Biochemist: What does the starting design look like, and how does it sit? It is a nanobody against a YqcC-like domain-containing protein from Vibrio caribbeanicus.

Target: MTSKRNLCKLLAELELQMKRVALWQAEPPDAEYLVSQQPFAMDRLEPSEWLQWVFIEKLRHQIGENLPIPEQFNISPYFEQCWQGDSRYLPILLILKKIDKGEGEC

Starting nanobody: QVKLQESGGGLVQPGESLTLSCAVSVRYFIIIAMGWYRQAPGKQREMVASIDLFGEANYLDSVKGRFTVSRDNTKNTVKLQMNSLKPEDTAIYYCNARPPGMRGTEDYWGQGTQVTVSS

Computed backbone of the complex, before any changes:
């Protein structure tokens, strides 16, 4: 569960679950938003937008380019807090925990 | 909430090595990028090395090949291996951490650790 192939499967399942709860966007934000670090009110990404357009997008790019990818992450606590008390997002949180644990972490 | 603790600075001879370490205490924030900046007396703070959540590293041109930045995502620890040190590397080195969606002015900074390479 630690190869790039395994991560691909987790990202695909993550996309599916995000679609099921209407968190997946069909069109990206303007490129300016994705690269700009502007004052809080104008360009702060929602947690689901960061997940889709930064995290998933970057990992898929690295996989497609056969670039090195970190074995582990620590992003699920952020989303657990953001979606605390909302059981709709539990399937997403479980996938994020699997992604965090990476190779050999169970 | 977010605490940064640098270690590993000191006084060394030219050509020697040092390893800087920074532990970032954070619980519910993602640190999208971590790195090292330095500031010598009378000069502006400059980026020395940066590494993002995805393992992509960037370096100041003058340290490429001598310095290596690395990061442990599970511990939120960033390290800077500094080899072949020169007197021009003398500066206060600051650990830096950037959350997602962060404006540039709201990065988290360490207190700094002095690196002195004797001339």

Structural biologist: The structures and binding effects here are all model predictions, not experimental findings. Numbering is sequential along each chain, with no antibody scheme.

In CDR1, Y28 rests on target P77 and Q81, and I30 on target W50, I75 and Y78. In CDR2, L53 meets target W50 and F73, while F54 lies against target F55, K58 and L59 and makes a backbone hydrogen bond to target Q62. Salt bridges join binder E56 to target K58 and CDR3's R103 to target D43. Framework residues N73 and T74 contact target Q72.

Biochemist: The first trial is I32M/F54N. I32 has no steady contact, while F54 sits against target F55, K58 and L59. What happens?

Structural biologist: The calculation strongly disfavors it and finds no reliable binding position. Small, polar asparagine probably cannot replace a phenyl ring on that largely hydrophobic surface, though I32M may contribute.

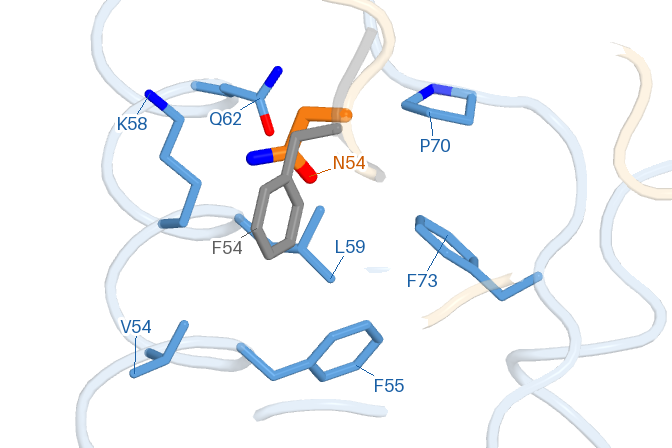
F54N laid onto the earlier pose near target F55, K58 and L59, with the old side chain gray, the new one orange and target residues blue. Throughout, dashed lines are the polar contacts of just the one model drawn; only those that persist from model to model count as bonds in the text.

Biochemist: And Y28F/M102P/E106N? Of these, only Y28 holds the target, at P77 and Q81.

Structural biologist: It is predicted to impair binding. F28 keeps both contacts, P102 grazes target D43, and N106 has no steady partner. The contacts don't explain the loss.

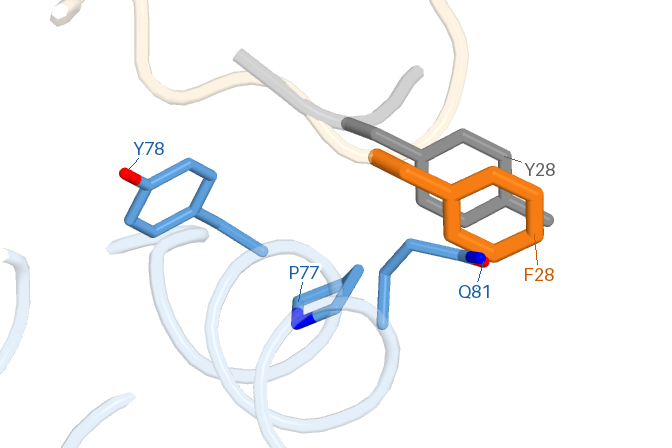
Y28F beside target P77, Y78 and Q81.

Biochemist: What about I30M/E106M? I30 touches target W50, I75 and Y78, while E106 has no regular partner.

Structural biologist: The modelled interface deteriorates. M30 reaches the same residues, but binder Y28 loses target P77. Perhaps the longer, flexible methionine shifts CDR1, although the two edits aren't separated.

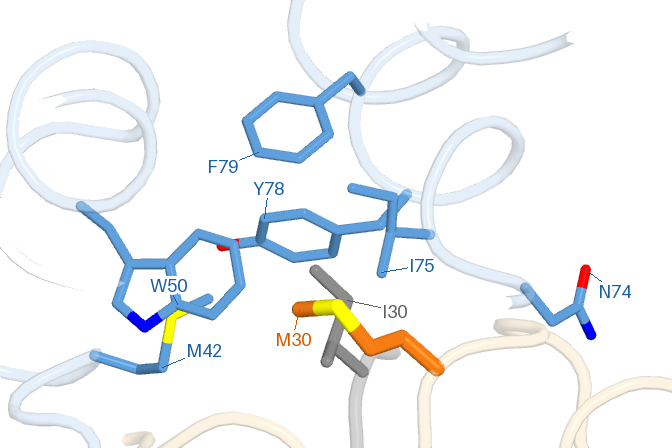
I30M among target W50, I75, Y78 and F79.

Biochemist: Y28K/F54L replaces the rings lying on target P77 and Q81 and on target F55, K58 and L59. How does it fare?

Structural biologist: It is predicted to destabilize the complex greatly, leaving the nanobody's placement uncertain. Two separate patches lose a flat aromatic face, and either loss could be responsible.

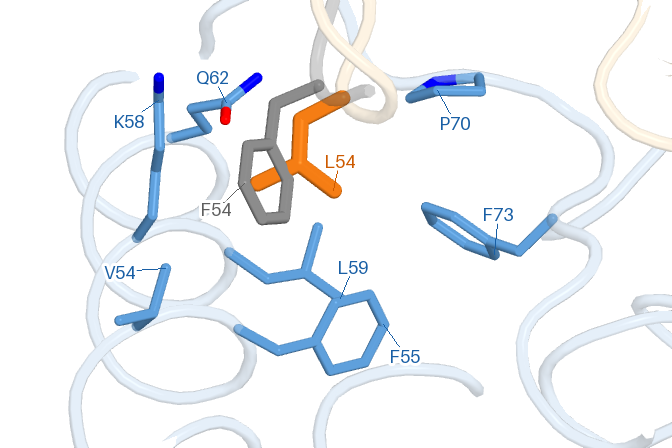
F54L near target F55, K58, L59 and Q62.

Biochemist: P100K/G104S changes two CDR3 residues with no steady target contact. What follows?

Structural biologist: The modelled interface improves, and both edits are carried forward. K100 lies against target W50 and Y78 and hydrogen-bonds to that tyrosine, while binder E56 adds packing against target K58. Lysine plausibly suits this spot because its carbon chain can cover aromatic rings while its tip donates a hydrogen bond. S104 makes no steady contact but could affect the loop's shape.

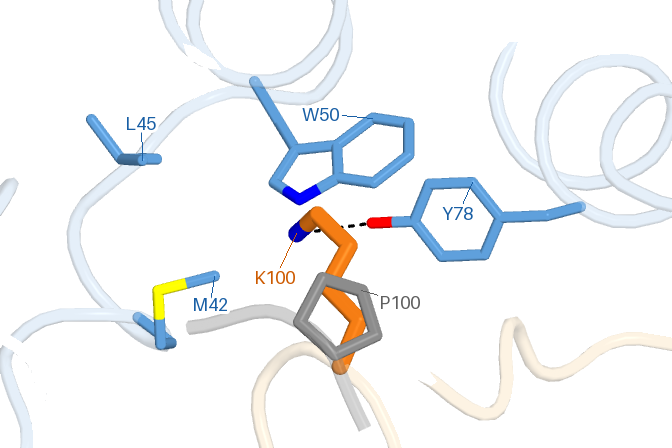
P100K with target M42, L45, W50 and Y78.

Biochemist: On that background comes I32V/F54Y/M102V. F54 now also touches target V54, I32 brushes target M42 and W50, and M102 brushes target D43.

Structural biologist: It is strongly disfavored against the best design so far, and no dependable pose emerges. Tyrosine's hydroxyl may be hard to accommodate at position 54, but the valines could also matter.

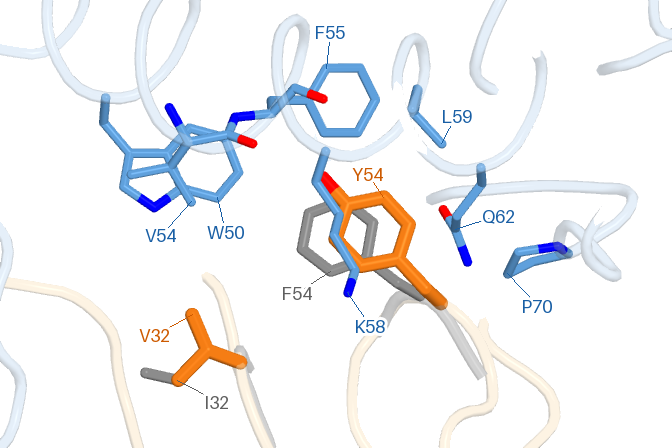
F54Y and I32V laid onto the earlier pose near target W50, V54, F55 and L59.

Biochemist: How about I30T/R103K? Here I30 contacts target W50, I75, Y78 and F79, and R103 leans on target F40.

Structural biologist: Predicted binding is greatly impaired. T30 retains only target I75, K103 has no steady contact, and binder Y28 loses target P77, although K100 gains target M42. Threonine is branched like isoleucine, but probably too small and polar for this aromatic cluster.

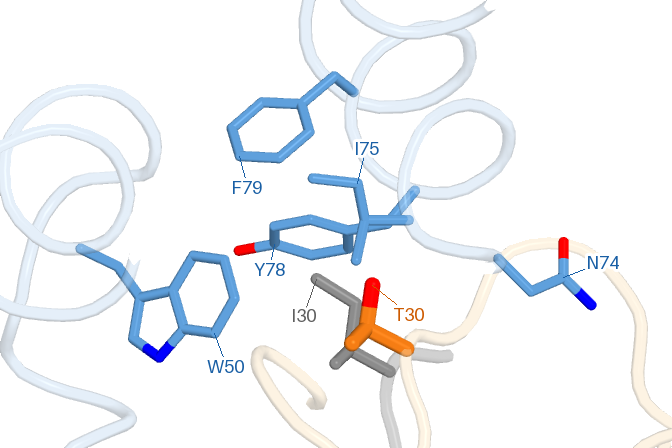
I30T among target W50, I75, Y78 and F79.

Biochemist: Y28F/F54S/R103Y alters the residues on target P77 and Q81, on the patch around target F55, and on target F40. What is predicted?

Structural biologist: A large destabilization, with no trustworthy arrangement of the complex. Serine would leave most of the ring's space at position 54 empty, a likely cause that this trial doesn't isolate.

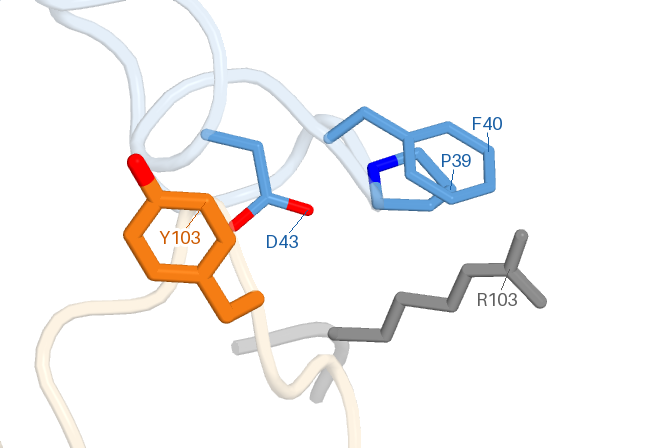
R103Y laid onto the earlier pose near target P39, F40 and D43.

Biochemist: And F54L/G55E/R103W? F54 and R103 have those same partners, and G55 just reaches target P70.

Structural biologist: The calculation heavily disfavors it and cannot place the nanobody with confidence. Both variants with leucine at 54 fare badly, suggesting that hydrophobicity alone is insufficient. Losing glycine's flexibility or adding tryptophan's bulk might also hurt.

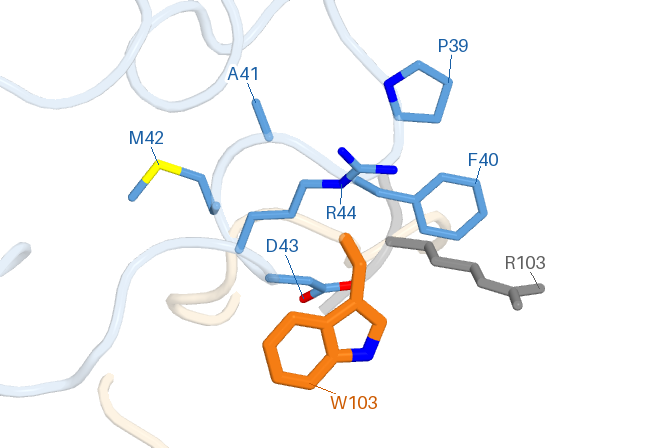
R103W laid onto the earlier pose near target F40, M42 and D43.

Biochemist: K100L/R103G replaces the lysine on target W50 and Y78 and the arginine on target F40. Where does that land?

Structural biologist: Predicted binding is essentially unchanged, and the edits aren't kept. L100 loses the hydrogen bond but covers target M42, W50 and Y78, while G103 has no steady contact. Nonpolar packing may thus suffice at 100, and R103 looks dispensable, unless the effects cancel.

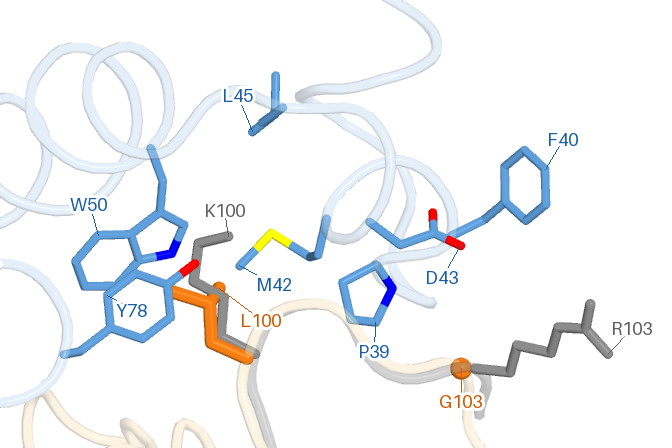
K100L and R103G with target F40, M42, W50 and Y78.

Biochemist: What of Y28P/G101V/R103L? Y28 rests on target P77 and Q81, G101 skims target M42 and D43, and R103 meets target F40.

Structural biologist: It is predicted to destabilize the complex. P28 keeps both partners, V101 grazes target D43, and L103 only brushes target M42. Proline offers less surface than tyrosine, and both it and valine restrict the backbone, which may strain the loops.

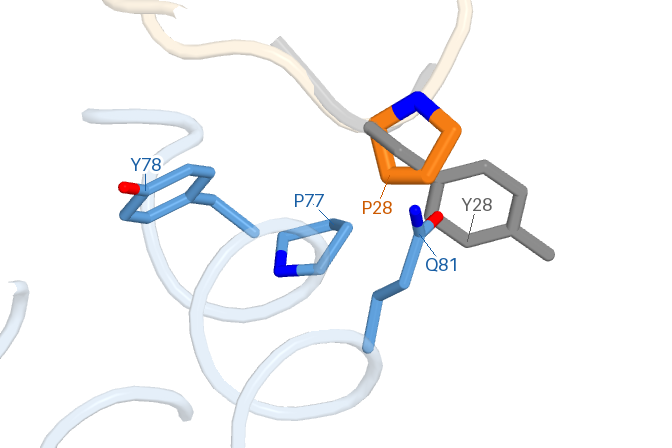
Y28P beside target P77, Y78 and Q81.

Biochemist: Next is I30F/F54T/K100F. I30 and K100 share target W50 and Y78, and F54 covers target V54, F55, K58 and L59.

Structural biologist: The modelled interface deteriorates sharply. T54 hydrogen-bonds to target Q62 but loses target V54 and F55. F30 loses target F79, and F100 trades its hydrogen bond for contact with target M42. Binder Y28 loses target P77, and binder T74 loses a backbone hydrogen bond to target N74. New polar contacts, including a salt bridge from binder D52 to target K58, apparently cannot repay the lost packing.

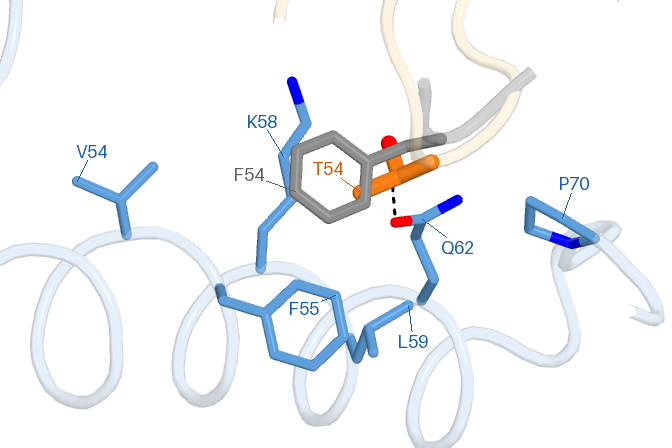
F54T near target V54, F55, K58, L59 and Q62.

Biochemist: And F29A/E56D/G101E? F29 has no steady contact, E56 lies along and pairs with target K58, and G101 skims target M42 and D43.

Structural biologist: The calculation favors it, so this becomes the best design so far. The shorter D56 keeps the salt bridge, A29 brushes target N74 and Y78, and E101 grazes target Y78. Elsewhere, binder I32 settles on target W50 and M102 on target Q81 and C82, while L53 leaves target F73. The gain may come from the loops resettling, with no single edit clearly responsible.

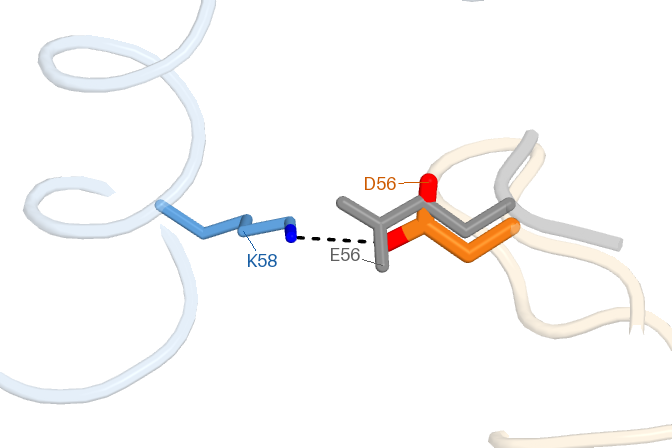
E56D beside target K58.

Biochemist: From there, what does I30Q/L53I/G55V do? I30 sits in its aromatic cluster, L53 on target W50 and F55, and G55 near target P70.

Structural biologist: It is predicted to impair binding severely, with no convincing pose. Glutamine would put a polar amide among hydrophobic residues, and the two beta-branched side chains might distort CDR2.

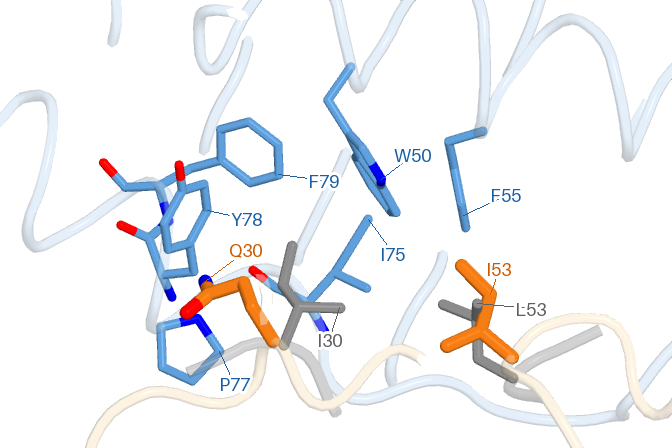
I30Q and L53I laid onto the earlier pose near target W50, F55, I75 and Y78.

Biochemist: How about A29S/I30V/M102S? A29 brushes target N74 and Y78, I30 contacts target W50, I75, Y78 and F79, and M102 covers target Q81 and C82.

Structural biologist: The calculation disfavors it. S29 has no steady contact, V30 no longer reaches target F79, and S102 merely grazes target D43, though binder L53 regains target F73. The shorter side chains at 30 and 102 probably bury less nonpolar surface.

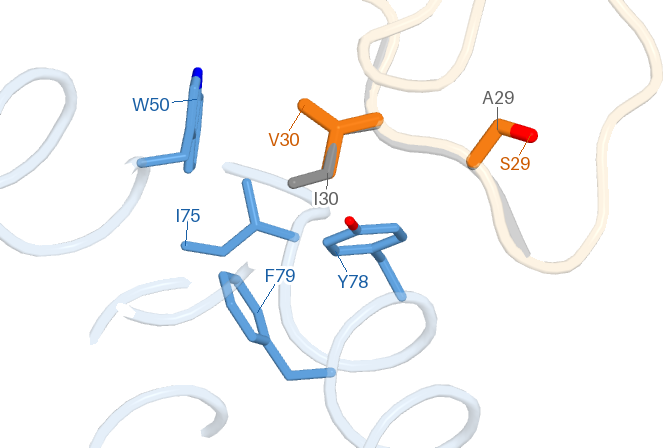
I30V and A29S with target W50, I75, Y78 and F79.

Biochemist: And A29L/D56K, at the alanine near target N74 and Y78 and the aspartate paired with target K58?

Structural biologist: It is predicted to destabilize the complex greatly, and no reliable placement remains. Lysine at 56 would face another positive charge, so repulsion is a likely cause, though leucine might also crowd CDR1.

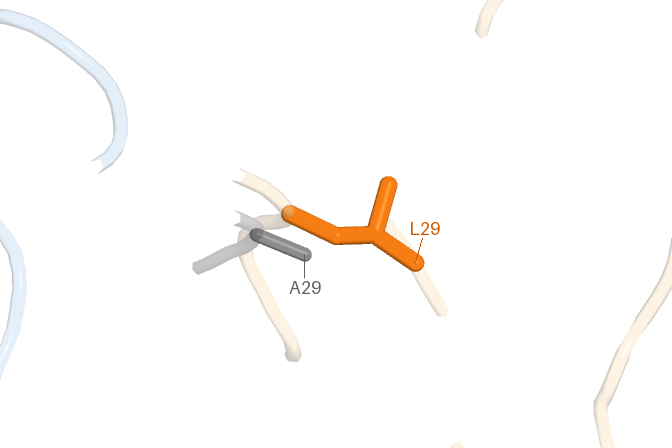
A29L laid onto the earlier pose, with no target residue close enough to draw.

Biochemist: Which design is best overall?

Structural biologist: The one carrying F29A/E56D/P100K/G101E/G104S. The calculation favors it far above the start, and its interface is confidently predicted. Its K100 lies on target W50 and Y78 and now hydrogen-bonds to the backbone of target D43 and L45.

Final nanobody: QVKLQESGGGLVQPGESLTLSCAVSVRYAIIIAMGWYRQAPGKQREMVASIDLFGDANYLDSVKGRFTVSRDNTKNTVKLQMNSLKPEDTAIYYCNARPKEMRSTEDYWGQGTQVTVSS

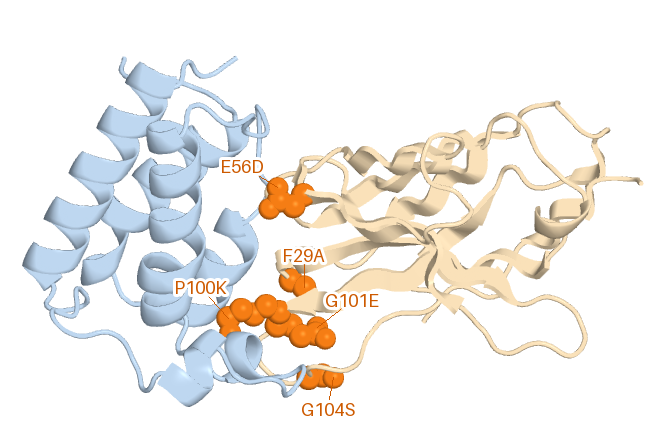
The final complex, with the target pale blue, the binder pale orange and side chains that differ from the start as orange spheres.

Biochemist: So what does this target want from a binder?

Structural biologist: The predictions favor closely fitted hydrophobic side chains at the center: phenylalanine at binder 54 against target V54, F55, K58 and L59, and isoleucine at 30 against target W50, I75, Y78 and F79. Around these, they favor tyrosine at 28 on target P77 and Q81, an acidic residue at 56 facing target K58, and lysine or perhaps leucine at 100 across target W50 and Y78. Binder I32, L53 and M102 add nonpolar packing.

Because edits always come in groups, each preference is an inference. Still, the predictions argue against replacing F54, even with leucine or tyrosine, against making position 30 smaller, bulkier or polar, and against placing a positive charge opposite target K58.